# Designing a nanobody against a Clostridium immunity protein

The target was an Immunity protein 30 domain-containing protein from Clostridium.

Target sequence: MQNNVDKLFIRLAKLFRTIEESGLTNVKLIEEKDIIDEFYNKSVSMVLRGKIPEHIDLILSFELTRAIRDNFDDEVIQCLILVKKLIEPIRNLKYDNIIEFAKVWASTEVYHEINDEILQKYVQRDFERGD

Starting nanobody, numbered sequentially along the chain: QVQLVESGGGLVQAGGSLRLSCAASGSIPSDNDMGWYRQAPGKQRELVAAISSSRYTYYADSVKGRFTISRDNAKNTVYLQMNSLKPGDTAVYYCNLLIFRGFRLSAYWGQGTQVTVSS

Predicted starting complex, target first:
Amino acid sequence: MQNNVDKLFIRLAKLFRTIEESGLTNVKLIEEKDIIDEFYNKSVSMVLRGKIPEHIDLILSFELTRAIRDNFDDEVIQCLILVKKLIEPIRNLKYDNIIEFAKVWASTEVYHEINDEILQKYVQRDFERGD
Amino acid sequence: QVQLVESGGGLVQAGGSLRLSCAASGSIPSDNDMGWYRQAPGKQRELVAAISSSRYTYYADSVKGRFTISRDNAKNTVYLQMNSLKPGDTAVYYCNLLIFRGFRLSAYWGQGTQVTVSS
Repeated sequence: MQNNVDKLFIRLAKLFRTIEESGLTNVKLIEEKDIIDEFYNKSVSMVLRGKIPEHIDLILSFELTRAIRDNFDDEVIQCLILVKKLIEPIRNLKYDNIIEFAKVWASTEVYHEINDEILQKYVQRDFERGD
Repeated sequence: QVQLVESGGGLVQAGGSLRLSCAASGSIPSDNDMGWYRQAPGKQRELVAAISSSRYTYYADSVKGRFTISRDNAKNTVYLQMNSLKPGDTAVYYCNLLIFRGFRLSAYWGQGTQVTVSS
């Protein structure tokens, strides 16, 4: 893991798998070490409390404004925007959206790791069901 | 390119009311979010209320039930009706406009309007 964007995508993929395998009730907040972790937890918390997507998006947009005013660097701001854009697709298990965003924003190595893992799991599930 | 002008601040007795206005001018996409922040001396600027172009609203817990945000999309103007004012509401109130273009966030701020609530 080489930068904040790659670390974020690994975490978002783990969140996706937790929701897919165990549902929202097994999702846990993380230990906060920086503003990206804090923003992730805020987003996840709003999902867990059942806030509607439009309210989550509005709140996160204005929280982003505070990060910009505090002069966080571009990579950090990009991570916050990615959380804002991906939290709803993740809740709805839209894995195509996660993969397409990783293709654009993550390193090639992390994109292939996430993409290959999802494809292999999907193929393995279908064989087990069909057999 | 985008300018925000606040008005409506002033001095008011506790229990009174004020209405803030903020007019945005310039090249503004119809899909935008507007909001009000406030900052008391020595404190961080805090989000008070926000409203989307579709009129979804957010309120800070400290102002729920007392403040109402609304907007006139044709005029790109946001309003904050502040009722039952308390001395703790004393702050500079800043209008804020947010525009997302893909992954690019543009945030615009007004210069602020002073609200002072006397006991």

All structures and outcomes here came from computed predictions of the interface, not from experiments.

## CDR3 and the target's helices

Trial 1 made the binder mutations L98D/F100E, and predicted affinity was far lower than for the starting sequence, the initial working design. The binder's Leu98 had rested on target Ser61, Phe62 and Thr65, while its Phe100 lay against target Leu64, Ile81 and Lys84. The variant could not be placed with confidence. Burying carboxylates on a largely nonpolar surface costs them their water, a likely penalty even with a lysine nearby.

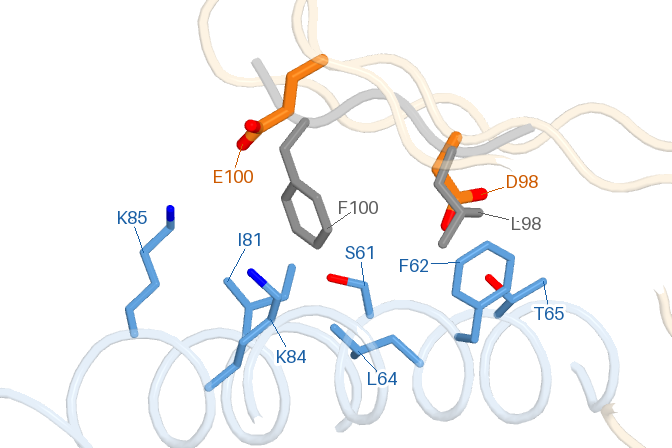
L98D/F100E laid onto the earlier design's pose near target Phe62, Leu64, Ile81 and Lys84, with old side chains gray, new ones orange and target residues blue. Only one of the repeated predictions is pictured each time, with dashes for its possible hydrogen bonds; the description keeps to bonds found in a majority of the models.

Trial 2 introduced F100V/L105V, which gave lower predicted affinity. The binder's Leu105 had covered target Leu64 and Ile68, sharing Leu64 with binder Phe100. With valines at both positions, no reliable binding geometry emerged. Valine is hydrophobic but short, so the pair may have lacked the reach to cover this patch.

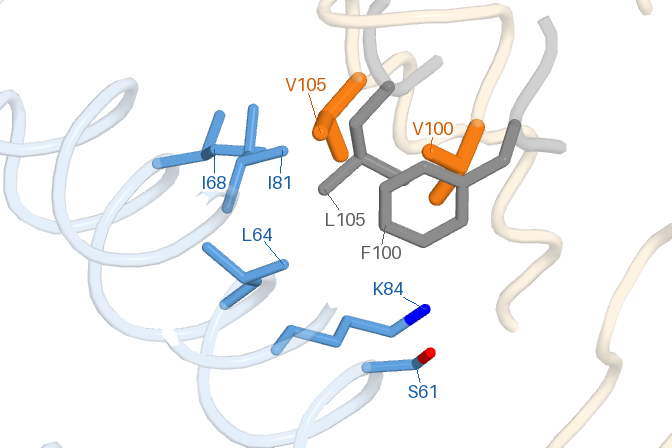
F100V/L105V beside target Leu64, Ile68, Ile81 and Lys84.

In trial 3, Y56I/F103Y left predicted affinity lower than the working design's. The binder's Tyr56, in CDR2, had lain across target Ile52, Glu54 and His55. Its Phe103, in CDR3, had met target Ile81, Leu82, Lys85, Phe101 and Trp105. One mutation removed a broad ring and the other added a hydroxyl in mostly nonpolar surroundings. Either could have hurt, and the variant's position was too uncertain to tell which.

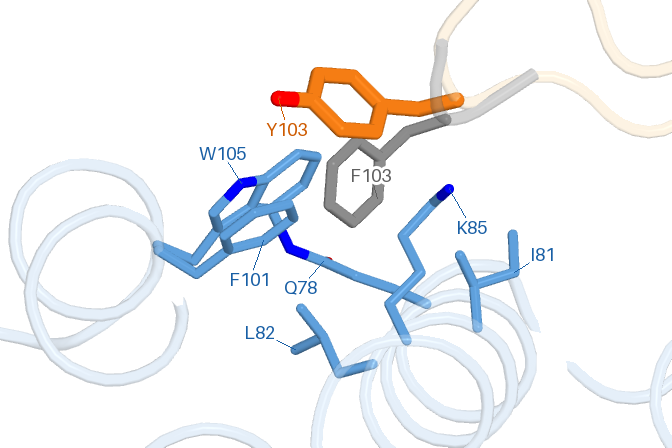
F103Y among target Ile81, Leu82, Lys85, Phe101 and Trp105.

Trial 4 tested L105W alone, and predicted affinity was lower. The binder's leucine had fitted against target Leu64 and Ile68, whereas the tryptophan variant had no dependable placement. A large, rigid indole probably did not suit the space. Together with trial 2, this suggested that hydrophobicity at binder position 105 also needed the appropriate size and shape.

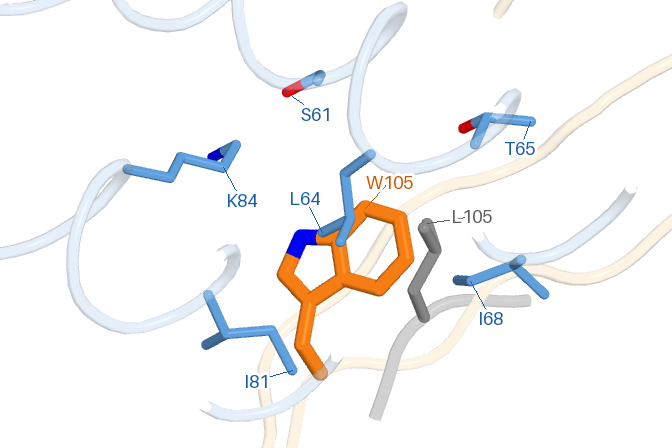
L105W near target Leu64, Thr65 and Ile68.

## Around target Phe62 and Thr65

Trial 5 combined A50V/F103M and also came out lower in predicted affinity. The binder's Ala50, in CDR2, had sat against target Leu58 and Phe62, and the variant's arrangement on the target was unresolved. Valine may have crowded that close contact, or flexible methionine may have filled the site by target Ile81 and Trp105 less well than phenylalanine. The trial could not separate these explanations.

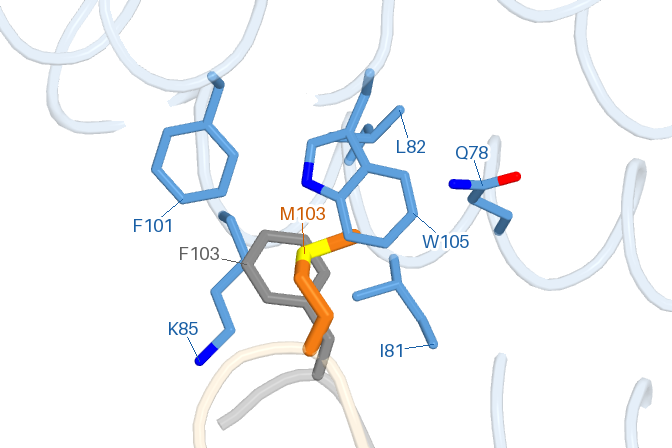
F103M with target Ile81, Leu82, Phe101 and Trp105.

With M34Y/A50F in trial 6, predicted affinity was much lower. The binder's Met34, in CDR1, had only grazed target Phe62, and neither new ring could be assigned trustworthy contacts. Phenylalanine plausibly needed more room than binder Ala50 had beside target Leu58 and Phe62. Position 34 usually points into a nanobody's core, so tyrosine there may also have disturbed the fold.

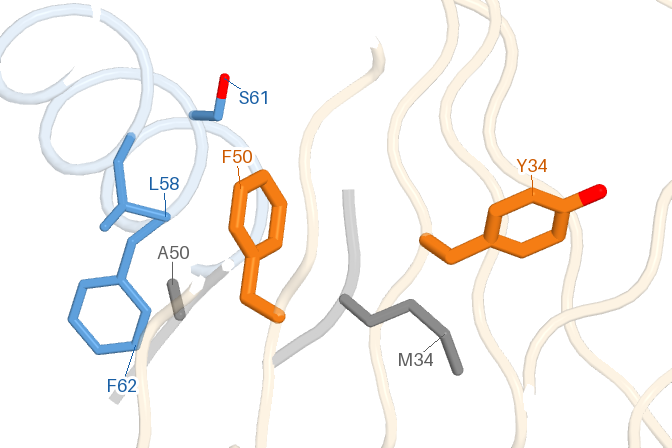
M34Y/A50F near target Leu58, Ser61 and Phe62.

Trial 7 made S54K/A107V, and predicted affinity was higher. Binder position 54, in CDR2, had no persistent target contact as serine or lysine. In CDR3, Ala107 had just brushed target Thr65, and Val107 now packed against it. The binder's framework Tyr37 gained a hydrogen bond to that threonine, while its Trp109 lost contact with it. Valine's extra methyl groups offered the more visible explanation, though neither mutation was tested alone. Both entered the working design.

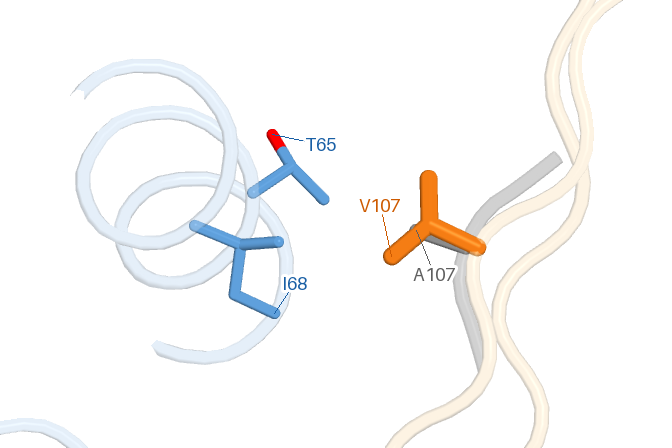
A107V beside target Thr65 and Ile68.

Trial 8 brought in S52L/L98Y, for which predicted affinity was far lower. The binder's Ser52, in CDR2, had made only slight contact with target Leu58, while its Leu98 occupied the surface at target Ser61, Phe62 and Thr65. No convincing complex was obtained with the larger side chains. Crowding was a reasonable guess, and neither aspartate nor tyrosine at position 98 had appeared in a favorable pair.

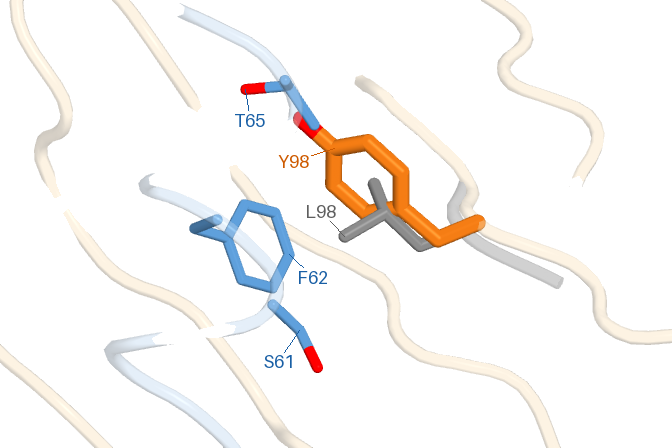
L98Y laid onto the earlier design's pose, with target Ser61, Phe62 and Thr65.

## CDR2 along target Ile52 to Ile59

In trial 9, I51V/Y56R led to much lower predicted affinity. The binder's Ile51 had scarcely reached target Leu58, whereas its Tyr56 had covered target Ile52, Glu54 and His55. Arginine might in principle have paired with the glutamate, but the variant's placement was too doubtful to support that. As in trial 3, loss of the flat aromatic face was a plausible cost, although a second mutation again clouded the result.

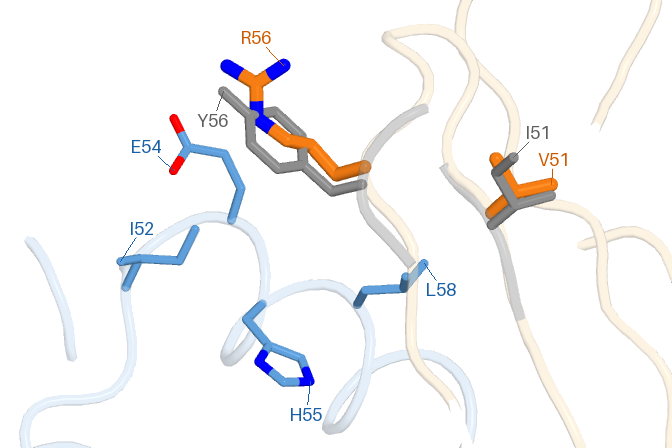
I51V/Y56R near target Ile52, Glu54, His55 and Leu58.

Trial 10 tested G35S/Y58G, and predicted affinity was again far lower. The binder's Tyr58, in CDR2, had leaned on target Ile59, and its Gly35, in CDR1, had lain just within reach of target Phe62. The variant did not settle into a credible position. Glycine at 58 left no side chain to cover the isoleucine and may have loosened the strand, while serine at 35 added a polar group near the target's ring.

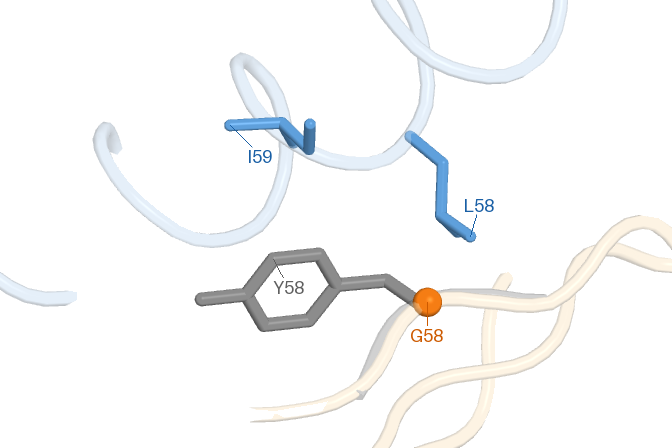
Y58G laid onto the earlier design's pose, with target Leu58 and Ile59.

For T57S/Y58L in trial 11, predicted affinity was higher. Binder position 57 kept only a glancing contact with target His55 and Leu58. The binder's new Leu58 retained the contact with target Ile59 and added one with the target's own Leu58. A branched aliphatic side chain seemed to fit these aliphatic neighbors well, though the serine's share was not isolated. The gain came despite binder Tyr37 losing its hydrogen bond to the backbone of target Phe62. Both mutations were carried forward.

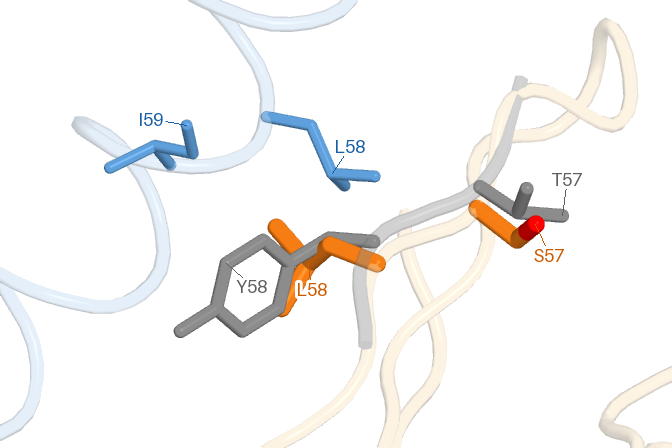
T57S/Y58L beside target Leu58 and Ile59.

## The CDR3 tip and the edges of the interface

Trial 12 made the single mutation F103L, and predicted affinity was far higher. The binder's leucine kept the phenylalanine's contacts with target Ile81, Leu82 and Trp105, gave up those with Lys85 and Phe101, and reached Gln78. The smaller, branched side chain thus sat differently, and probably matched the shape of this site better than the flat ring. F103L joined the working design.

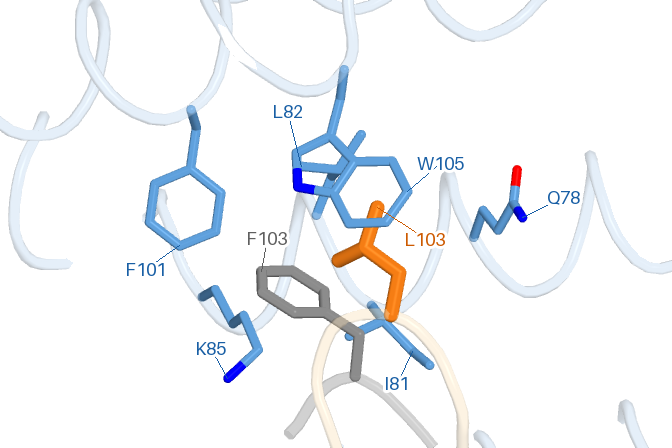
F103L among target Gln78, Ile81, Leu82, Lys85, Phe101 and Trp105.

Trial 13, S57Q, left predicted affinity essentially unchanged. Like serine, glutamine at this binder position only skimmed target His55 and Leu58, so its extra length added no real packing. That tolerance fitted the idea that Y58L had mattered more in trial 11, without proving it. The working design kept Ser57.

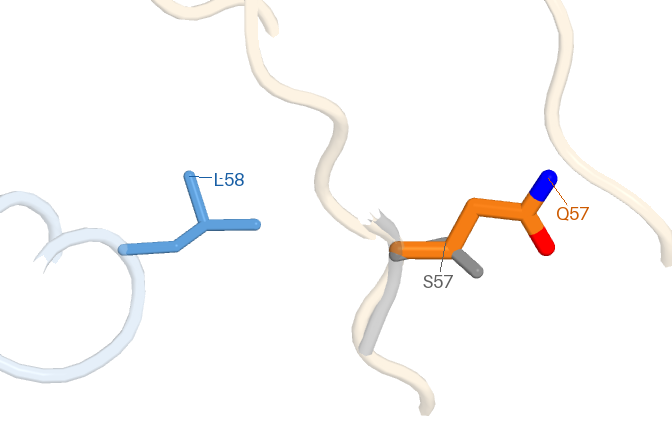
S57Q near target Leu58.

Trial 14 paired L103I/R104K, and predicted affinity was much lower. The binder's Ile103 touched the same target residues as leucine had, Gln78, Ile81, Leu82 and Trp105, and its Lys104 grazed target Ile81 just as arginine had. Elsewhere, binder Asp33 came close to target Asp57, a potentially repulsive pairing. Isoleucine branches nearer the backbone and might have shifted the loop, but the local contacts did not explain so large a loss, and R104K could have contributed.

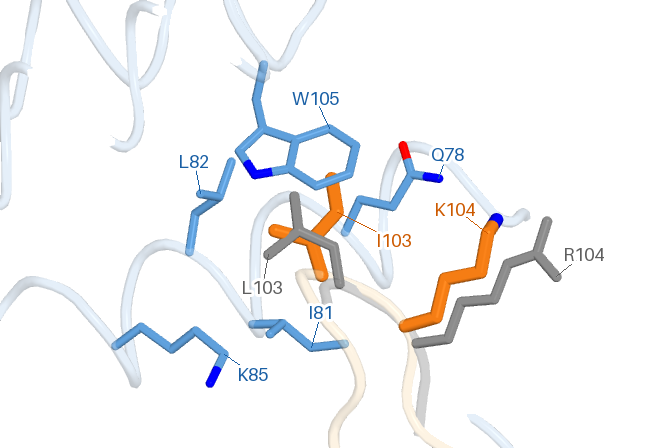
L103I/R104K with target Gln78, Ile81, Leu82 and Trp105.

After D33I/G102I in trial 15, predicted affinity was lower. In the working design, the binder's Asp33, in CDR1, lay against target Leu58 and Phe62 and formed a hydrogen bond with target Ser61. Isoleucine preserved the packing but could not make that bond. Binder Gly102 had been marginally in touch with target Ile81 and Lys85, whereas Ile102 met target Trp105, and binder Ala50 lost contact with target Leu58. The new hydrophobic contact apparently did not make up for these losses or for a stiffer loop.

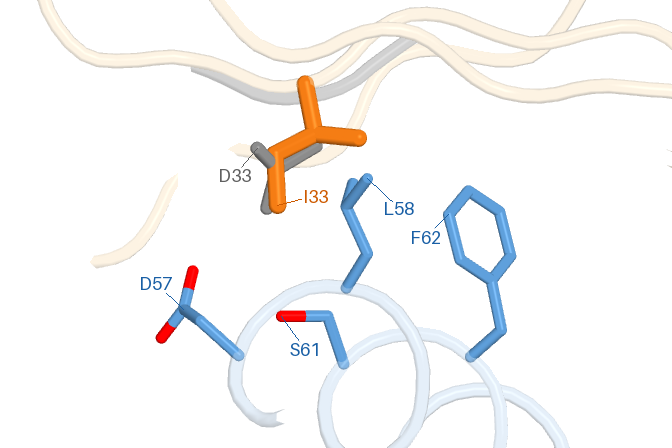
D33I beside target Asp57, Leu58, Ser61 and Phe62.

Trial 16 tested L103Y alone and returned far lower predicted affinity. The binder's tyrosine kept target Trp105 and contacted Lys85 and Phe101, as phenylalanine once had, but lost Gln78, Ile81 and Leu82. Binder Asp33 again approached the like-charged target Asp57. The longer, hydroxyl-bearing ring appeared unable to occupy leucine's place, a reading consistent with trial 3.

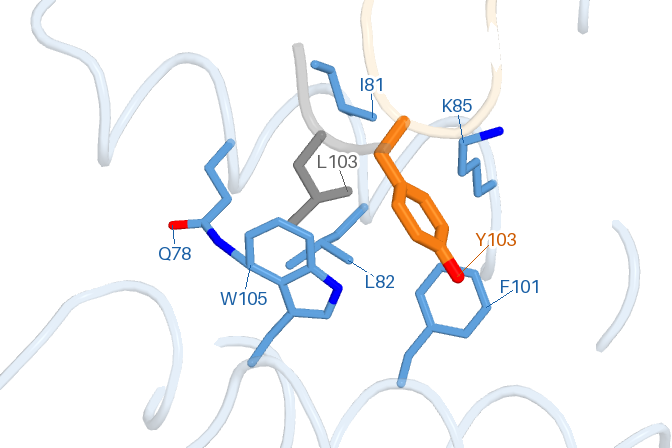
L103Y among target Gln78, Ile81, Leu82, Lys85, Phe101 and Trp105.

## The complete interface

The best design overall was the one from trial 12, carrying S54K/T57S/Y58L/F103L/A107V. Its interface was modelled with confidence, and its predicted affinity was far higher than the starting nanobody's.

Final sequence: QVQLVESGGGLVQAGGSLRLSCAASGSIPSDNDMGWYRQAPGKQRELVAAISSKRYSLYADSVKGRFTISRDNAKNTVYLQMNSLKPGDTAVYYCNLLIFRGLRLSVYWGQGTQVTVSS

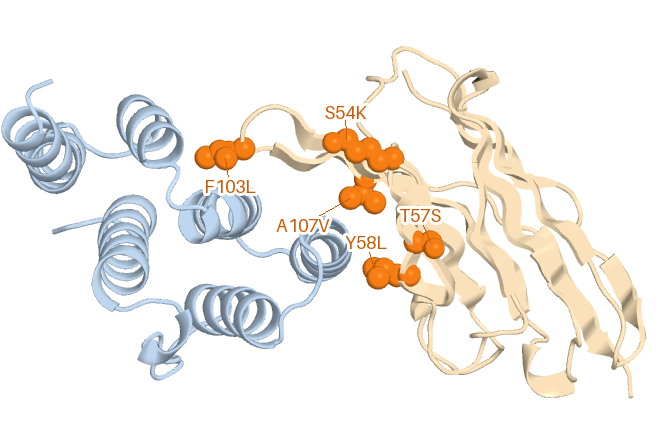
The whole final complex, with the target pale blue, the binder pale orange and the side chains that differ from the start as orange spheres.

The predictions favored close-fitting, mostly nonpolar coverage of the target's helices. The clearest preference was for leucine at binder position 103, against target Gln78, Ile81, Leu82 and Trp105. Leucine also suited binder position 105, over target Leu64 and Ile68, better than tryptophan did. Paired mutations gave less direct support for the binder's Phe100 by target Leu64 and Ile81, Leu98 by target Ser61 and Phe62, and Val107 on target Thr65.

Toward CDR2, the favored arrangement had an aromatic Tyr56 over target Ile52, Glu54 and His55, and a leucine at binder position 58 against target His55, Leu58 and Ile59. The binder's small Ala50, its framework Tyr37 and Leu47, and its Asp33 surrounded target Phe62, with the aspartate also hydrogen bonding to target Ser61. Binder positions 54 and 57 contributed little direct contact.

The predictions argued against aromatic rings at binder position 103 and tryptophan at 105. With less certainty, they disfavored acidic residues at 98 and 100, added bulk at 50 and 98, shortened side chains at 100 and 105, loss of the ring at 56 or the side chain at 58, and shifts that brought binder Asp33 toward target Asp57.